Mutating a minibinder against a DUF411 domain

The target is a DUF411 domain-containing protein from Balneolaceae: MRKLIHNTLFAMLILGLVSACSQNRSDNSGGAEKASFTMYKNEGCVCCADWASYMEANGYDVTEQPIDNLAAFKFTNKVPNDMSSCHTSIINGYVVEGHVPVEDIERLLNEKPDAKGIAVPGMPIGSPGMENPNRPDDAYDVMIFQEDGSRQVYASH

The starting binder is: ETFFEKAEKYYEKYEKELDDFFEKYGIELTAENIMSFMMAFQQSVQAAKNAGEDLKSFEFEFNGKKLKFDANLDKEKAKEMSYAISGMYLKYQ

Here is the predicted structure of the unmutated complex.
Amino acid sequence: MRKLIHNTLFAMLILGLVSACSQNRSDNSGGAEKASFTMYKNEGCVCCADWASYMEANGYDVTEQPIDNLAAFKFTNKVPNDMSSCHTSIINGYVVEGHVPVEDIERLLNEKPDAKGIAVPGMPIGSPGMENPNRPDDAYDVMIFQEDGSRQVYASH
Amino acid sequence: ETFFEKAEKYYEKYEKELDDFFEKYGIELTAENIMSFMMAFQQSVQAAKNAGEDLKSFEFEFNGKKLKFDANLDKEKAKEMSYAISGMYLKYQ
């Protein structure tokens, strides 16, 4: 409800201020608009919106897209079964699975490794969108993975 | 109310129903099995929404068998169950 109004107003404000903001946004701001991407999810995902909001707060334009068969989408995109989370994004051609920190996404997009994508398996407490002040943070790894299912630690948190 | 407060609250509400289902069919309470169950539930909520219907039941495939979870849930209770299953996952991860 408020999120839809917020996203619509933000987009309309950007478009409505193009003549004034284009000079500052392109030349003077802390950078151009970062990537636009789609986060694929099931309708019943109750934690997906928090990660999407986190990415928007970090300058990304996120479209949340419910789809009929998220499991098939993950399979087609070579997400290993043991690395699955509740949402799957495609960012500049990379698969980004789950609650991945923005700093690891930005490292990925800067380094451009020969990989299928990166993943945070599950929903670790303390990962982006999973913050809980009443519980200790889980330790977790961001994994980088290949189309053949091989994987390695990309970052540890 | 945060995601975690809802997840804990609704897992407490639905814990017996969820645990009884896993026990009935011999499904080990592991993060992997609960994630698979959560994904099946979420997909069924999507299918019910696309059909314009309440969620009457959903099928969970485990070890090649299709197991039926009888959940006659309107939209509000389906959302509560989504939180409950997330709370279940967080307990066993």

All structures and binding outcomes here are predictions drawn from modeled interfaces, not measurements.

What happens when the binder takes Met35 to Phe and Leu90 to Phe? Met35 only grazes target Ser84, Ser85 and Gly122, and Leu90 grazes target Met123 and Met130. Predicted affinity increases, making this the current lead. Phe35 packs against those same neighbors plus Met123. Phe90 rests on Met123, Ile125 and Met130, and its backbone hydrogen-bonds to target Arg135. The rings probably fill loosely occupied space, though their contributions cannot be separated.

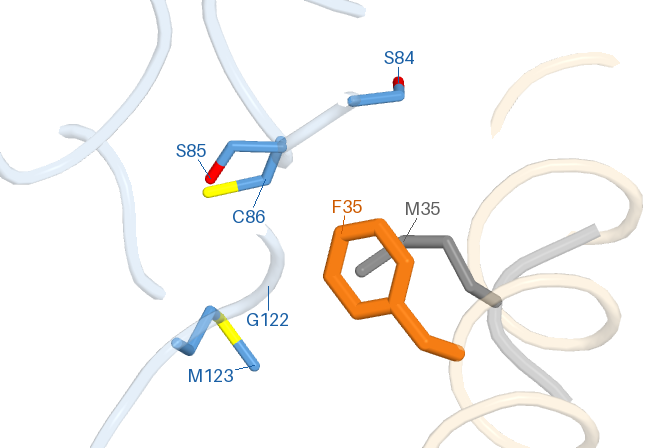
Met35 to Phe beside target Ser84, Ser85, Gly122 and Met123, with the old side chain gray, the new one orange and target residues blue. Here and below, any dashes link polar atoms that lie close in one sampled model; the text goes by what most predictions agree on, which may be fewer bonds.

How about Phe35 to Ile, Gln46 to Met and Gln93 to Glu? Phe35 covers the target's Ser84 patch, Gln46 hydrogen-bonds to the target's Glu43 backbone, and Gln93 to its Asp138 and Met123 backbone. The trial scores far below the current lead. Ile35 hardly reaches the target, Met46 loses the hydrogen bond, and Glu93 pairs with target Arg135 but sits near the like-charged Asp138. Any of these could hurt.

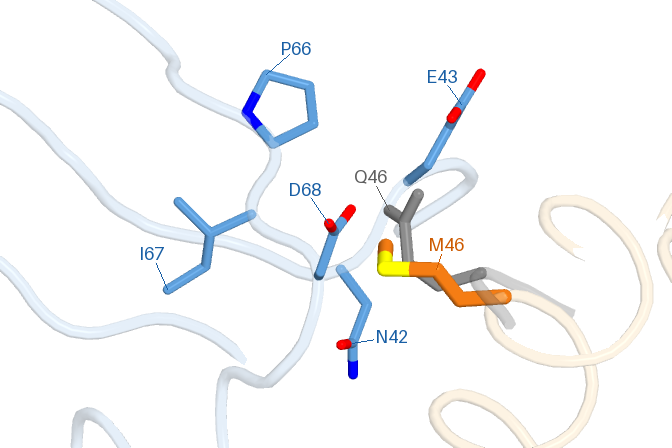
Gln46 to Met near target Glu43, Ile67 and Asp68.

Do Gln43 to Lys, Lys49 to Glu and Tyr89 to Ser matter? Gln43 skims the target, Lys49 forms a salt bridge with target Glu43, and Tyr89 packs on target Met123 and hydrogen-bonds to its backbone. Predicted affinity is essentially unchanged, so the current lead stays. The salt bridge vanishes, and Lys43 and Ser89 make only glancing contact. The contacts do not explain why these losses are tolerated.

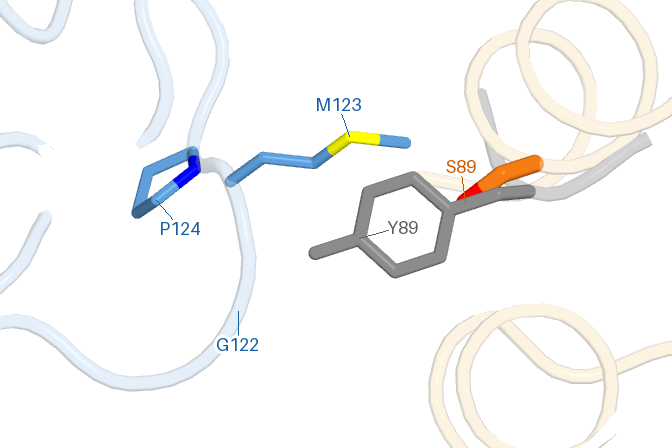
Tyr89 to Ser beside target Gly122, Met123 and Pro124.

What follows from Phe3 to Tyr, Gln42 to Leu and Tyr89 to Ala? Phe3 lies on target Val46, Cys47 and Met130, Gln42 on target Asn42, Gly44 and Cys45, and Tyr89 on target Met123. The result is a large predicted loss. Tyr3 keeps its partners, but Leu42 leaves Cys45 and Ala89 loses steady contact. Since serine was tolerated at 89, position 42 is a plausible suspect.

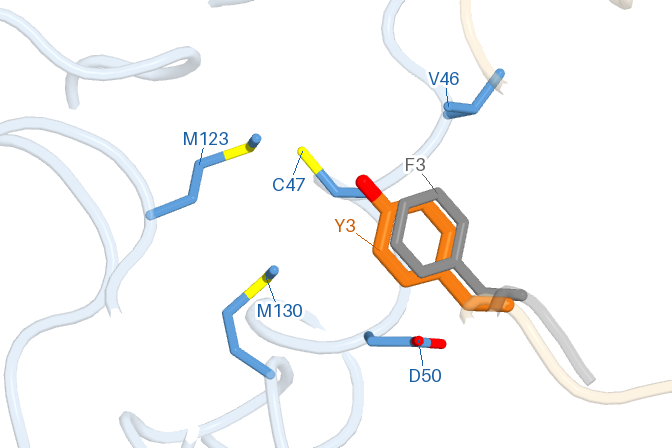
Phe3 to Tyr near target Val46, Cys47 and Met130.

Where do Gln46 to Thr, Asn50 to Lys and Gln93 to His take us? The old residues hydrogen-bond to the target's Glu43 backbone, Asp68 and Asp138, respectively. The set is predicted to stabilize the complex and becomes the current lead. Thr46 preserves the backbone bond, Lys50 forms a salt bridge with Asp68, and His93 holds Asp138 while packing on target Ile125. Pairing charges while keeping hydrogen bonds likely suits this acidic surface.

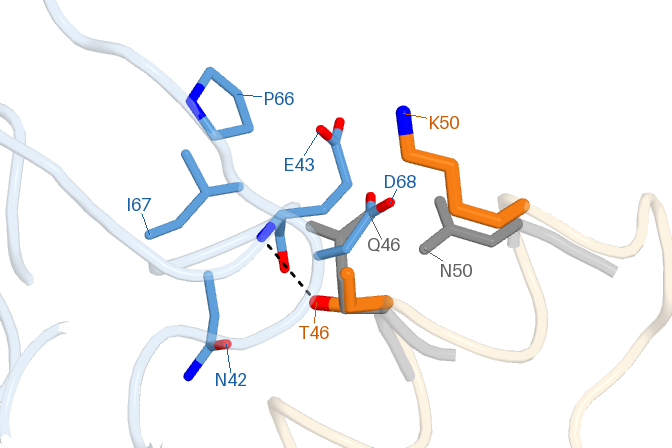
Gln46 to Thr and Asn50 to Lys near target Glu43 and Asp68.

And Ser36 to Asn with Ser86 to Lys? Ser36 has no lasting target contact, and Ser86 brushes target Val46. This pair is computed to be unfavorable. Asn36 still has no partner, while Lys86 makes a salt bridge to target Asp50 and reaches Gly129 and Met130. Binder Phe3, however, loses Val46, Cys47 and Met130, suggesting that the new bridge comes at the price of hydrophobic packing.

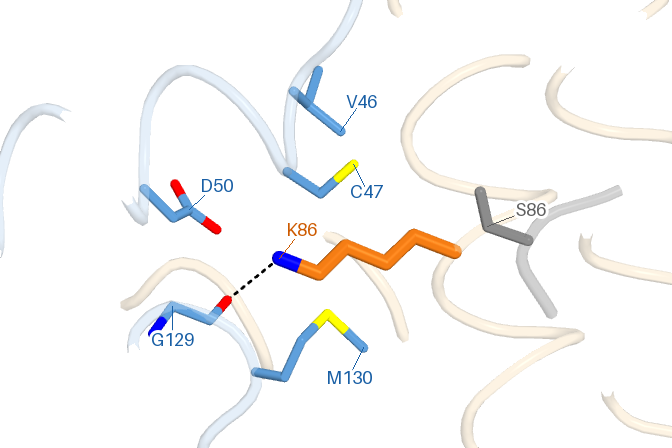
Ser86 to Lys near target Asp50, Gly129 and Met130.

What do Phe3 to Trp and Phe4 to Ile do on the first helix? Phe3 sits on the target's Val46 patch, and Phe4 spans target Met130, Glu131 and Asn132. Predicted affinity decreases. Trp3 adds a hydrogen bond to target Asp50, but Ile4 retains only Asn132, and binder Phe90 slips off target Met123. The lost packing may outweigh the added bond.

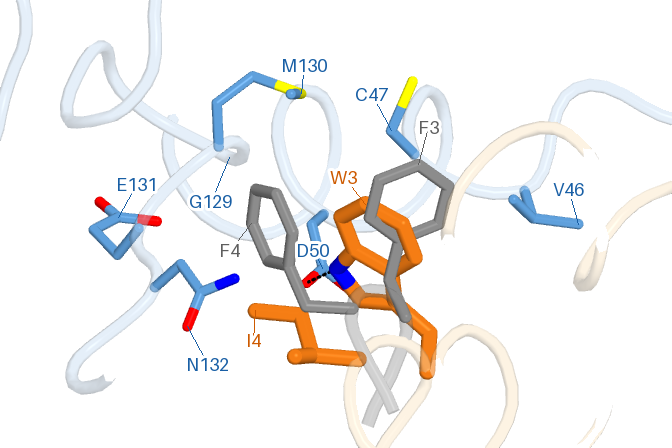
Phe3 to Trp and Phe4 to Ile near target Val46, Asp50, Met130 and Asn132.

How does the binder fare with Gln42 to Asp, Lys79 to Ser and Ser82 to Thr? Gln42 now hydrogen-bonds to target Asn42 and packs on Cys45. Ser82 packs on target Val46, which Lys79 just brushes. The variant scores below the current lead. Thr82 keeps Val46 and Ser79 loses touch, while binder Asp42 gives up both the hydrogen bond and Cys45, probably the greater cost.

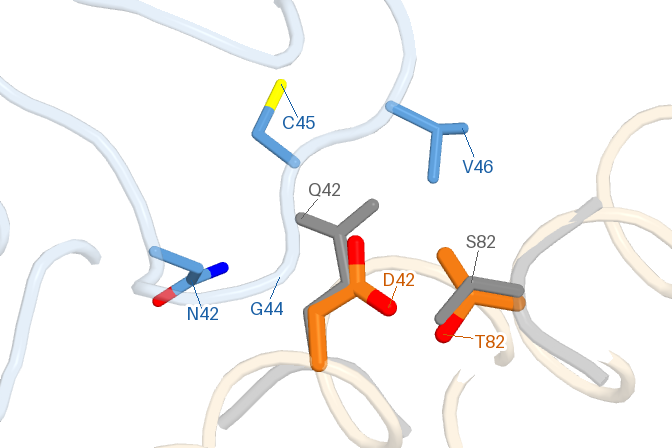
Gln42 to Asp and Ser82 to Thr near target Asn42, Cys45 and Val46.

What of Gln42 to Arg, Val45 to Ile and Ser82 to Asn? Gln42 holds target Asn42 and Cys45, Val45 grazes target Glu43, and Ser82 meets target Val46. The outcome is a predicted loss. Arg42 misses Cys45 and the hydrogen bond, Ile45 finds no steady partner, and Asn82 trades Val46 for a bond to the target's Gly44 backbone. Length alone does not seem to replace glutamine's fit.

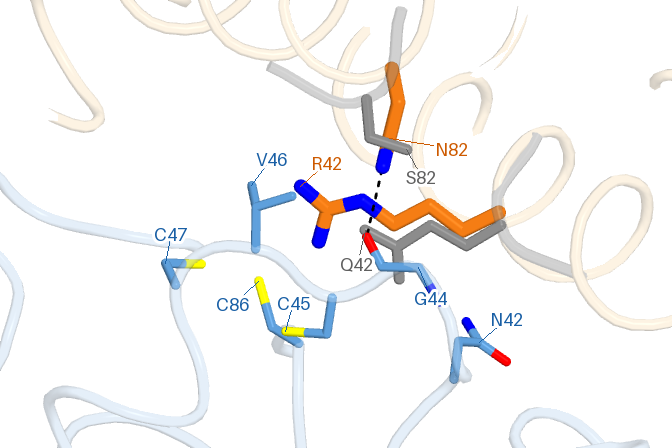
Gln42 to Arg and Ser82 to Asn near target Asn42, Gly44, Cys45 and Val46.

Suppose we combine Phe35 to Val, Gln42 to Ser and Tyr83 to Phe? The originals rest on the target's Ser84 patch, Asn42 and Cys45, and Val46, respectively. This scores far below the current lead, and the binder cannot be placed reliably. No new contacts can be read, so it is only a guess that shrinking 35 and 42 removes key support.

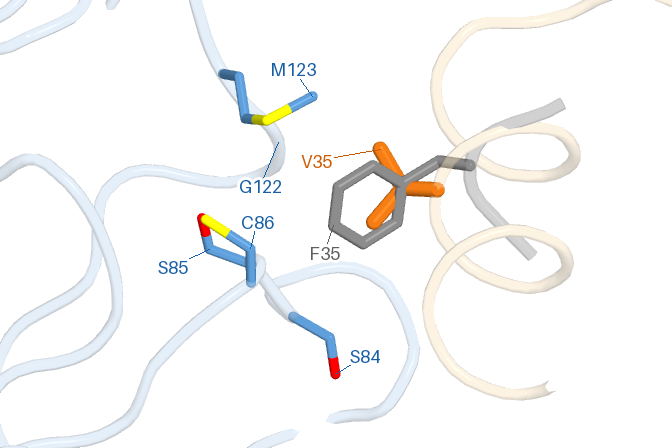
Phe35 to Val with target Ser84, Ser85, Gly122 and Met123.

What comes of Gln42 to Asn with Thr46 to Arg? Gln42 engages target Asn42 and Cys45, while Thr46 hydrogen-bonds to the target's Glu43 backbone. Together they are predicted to destabilize the complex. Arg46 forms salt bridges with target Glu43 and Asp68, yet both old hydrogen bonds and the Cys45 contact disappear. Complementary charge apparently cannot make up for them.

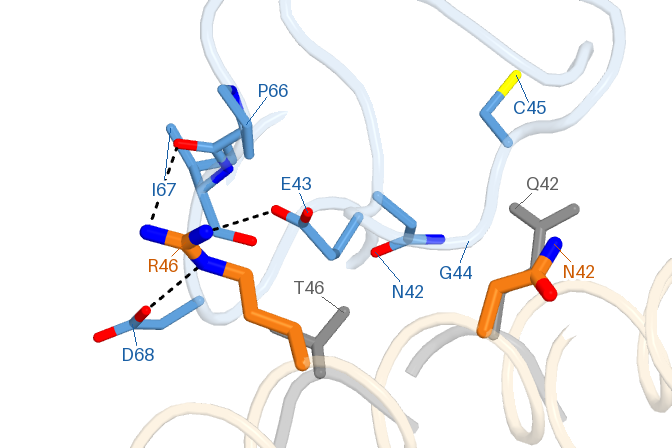
Thr46 to Arg and Gln42 to Asn near target Asn42, Glu43, Cys45 and Asp68.

Then how about Gln42 to Ala, Thr46 to Glu and Tyr89 to His? The first two hold the target's loop from Asn42 to Cys45, and Tyr89 bonds to its Met123 backbone. Predicted affinity drops sharply. Ala42 touches only target Asn42, and His89 packs without the bond. Glu46 keeps its backbone bond but lies near target Glu43 and Asp68, where repulsion is likely.

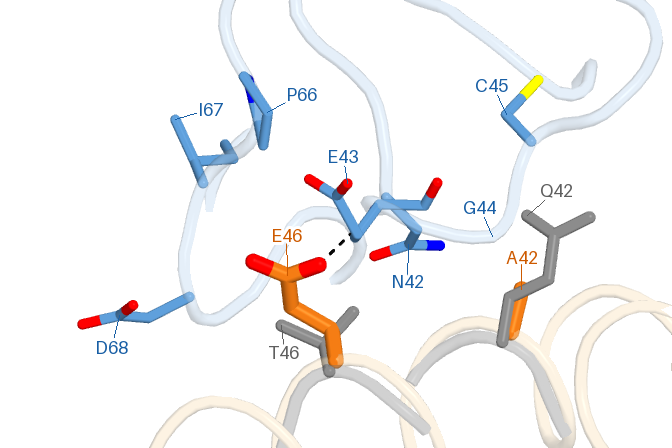
Thr46 to Glu and Gln42 to Ala near target Asn42, Glu43 and Asp68.

What is the effect of Gln43 to Ile, Lys49 to Pro and Tyr89 to Gln? Here Gln43 hydrogen-bonds to the target's Asp68 backbone, Lys49 pairs with its Glu43, and Tyr89 sits on its Met123. The combination is computed to be strongly unfavorable. Ile43 and Pro49 lose steady contact, and Gln89 scarcely meets Met123. Proline, lacking a backbone amide hydrogen, may also distort the second helix.

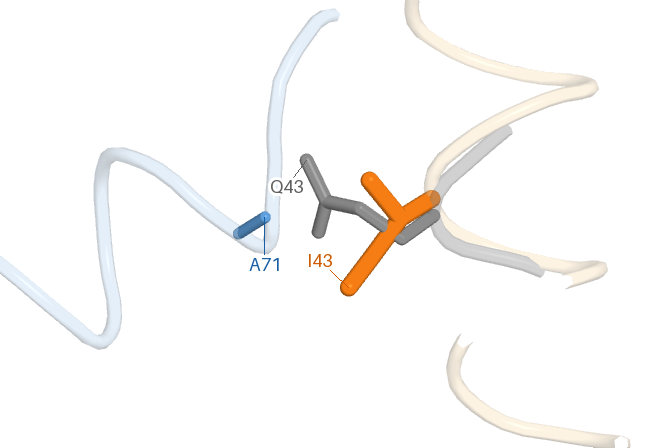
Gln43 to Ile near target Ala71, with the old binder laid onto the new pose.

Which way do Phe3 to Met, Val45 to Leu and His93 to Asn move the prediction? Phe3 covers target Val46, Cys47 and Met130, Val45 grazes target Glu43, and His93 engages target Ile125 and Asp138. They bring a predicted gain and give the new current lead. Met3 keeps Val46 and Cys47, Leu45 packs on Glu43, and Asn93 makes only faint contact. Binder Gln42 and Thr46 gain hydrogen bonds to the target's Gly44 backbone and Asn42, respectively. A closer fit on this loop may be the reason, though no single mutation can be credited.

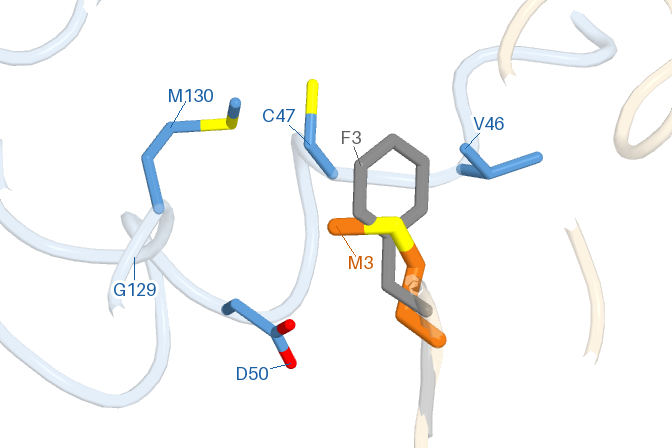
Phe3 to Met near target Val46, Cys47 and Met130.

What about Gln42 to Asn with Lys49 to Arg? Gln42 packs on target Cys45 and bonds to the Gly44 backbone, and Lys49 pairs with target Glu43. The pair scores below the current lead. Arg49 preserves the salt bridge, whereas the binder's new Asn42 loses the bond and Cys45. Being a methylene shorter than glutamine is the likely problem.

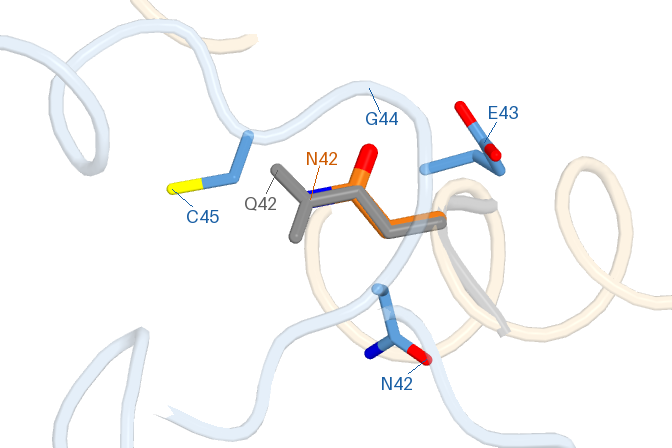
Gln42 to Asn beside target Asn42, Gly44 and Cys45.

How do Lys49 to Tyr, Ser86 to Ile and Tyr89 to Met play out? Lys49 pairs with target Glu43, Ser86 skims target Val46, and Tyr89 packs on target Met123. A large predicted loss follows. Met89 keeps Met123, but Tyr49 loses contact and Ile86 adds little. Binder Met3 comes off target Val46 and Cys47, echoing the Lys86 trial, so bulk at 86 may disturb the first helix.

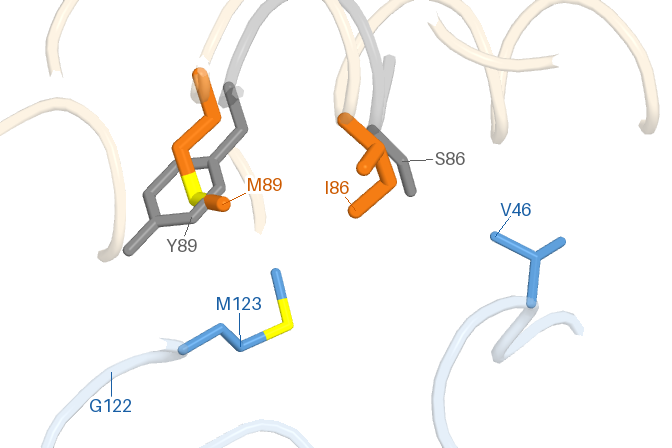
Tyr89 to Met and Ser86 to Ile near target Val46, Gly122 and Met123.

What should we expect of Gln43 to Leu, Lys50 to Arg and Tyr89 to Phe? Gln43 lightly touches the target around Asp68, Lys50 now simply packs on Asp68, and Tyr89 on target Met123. Predicted affinity decreases steeply. The replacements keep much the same contacts, although binder Thr46 loses its bond to target Asn42. The contacts do little to explain so large a drop.

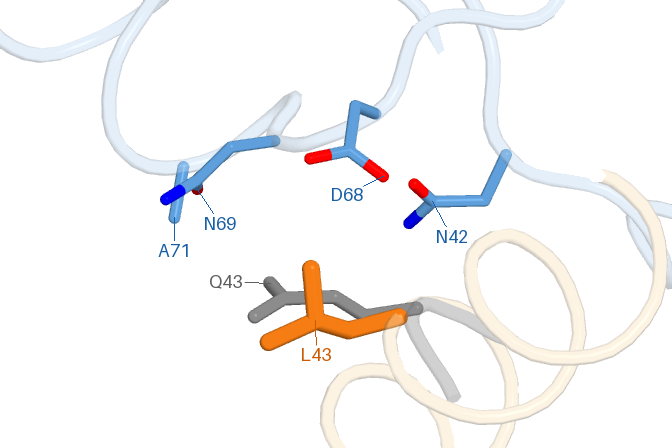
Gln43 to Leu near target Asn42, Asp68 and Asn69.

And what of Gln42 to Lys, Ala47 to Met and Tyr83 to Asn? Gln42 lies along target Asn42, Gly44 and Cys45, Ala47 brushes target Asp68, and Tyr83 packs on target Val46. These are predicted to destabilize the complex. Met47 gains packing on Asp68 and Lys42 keeps the Gly44 backbone bond, but the Cys45 contact goes and Asn83 hardly reaches Val46. Those losses probably dominate.

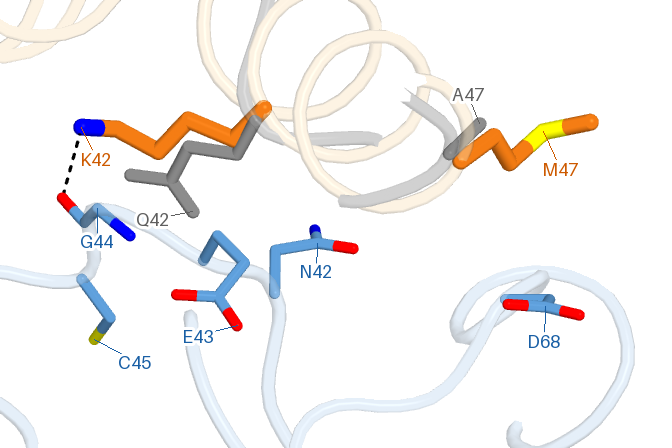
Gln42 to Lys and Ala47 to Met near target Gly44, Cys45 and Asp68.

The best design is therefore the current lead, carrying Met3, Phe35, Leu45, Thr46, Lys50, Phe90 and Asn93. It scores far above the start, and its interface is modeled with confidence.

Its sequence is: ETMFEKAEKYYEKYEKELDDFFEKYGIELTAENIFSFMMAFQQSLTAAKKAGEDLKSFEFEFNGKKLKFDANLDKEKAKEMSYAISGMYFKYN

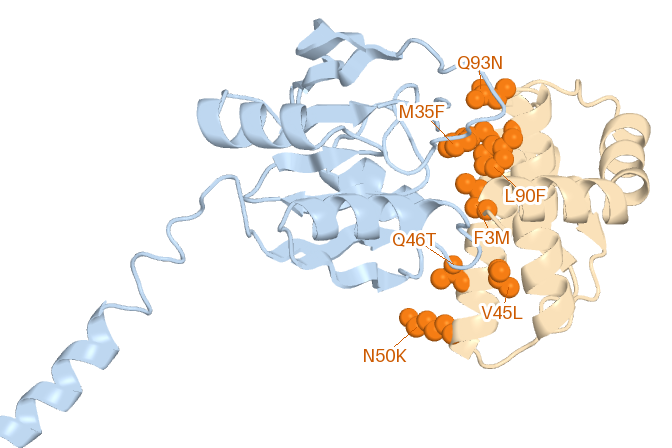
The whole final complex, with the target pale blue, the binder pale orange and side chains that differ from the start as orange spheres.

So what does this target want? The predictions favor a close fit to its loop from Asn42 to Cys45, with binder Gln42 reaching Cys45, Leu45 packing on Glu43 and Thr46 supplying hydrogen bonds. Every trial replacing Gln42 brings a predicted loss, though always alongside other mutations. Lysines at 49 and 50 complement target Glu43 and Asp68, but the salt bridge from 49 appears dispensable.

They also favor large, mostly nonpolar side chains: Phe35 on target Ser84, Ser85 and Met123, Phe4 and Phe90 on Met130, and Met3 and Tyr83 on Val46. Tyr89 on Met123 is the cautious choice, since its replacements accompany large predicted losses except in the serine trial. The predictions argue against shrinking 35, enlarging 86, putting proline in the second helix, or placing acids at 46 and 93 beside the target's own. New salt bridges do not appear to repay the loss of established packing.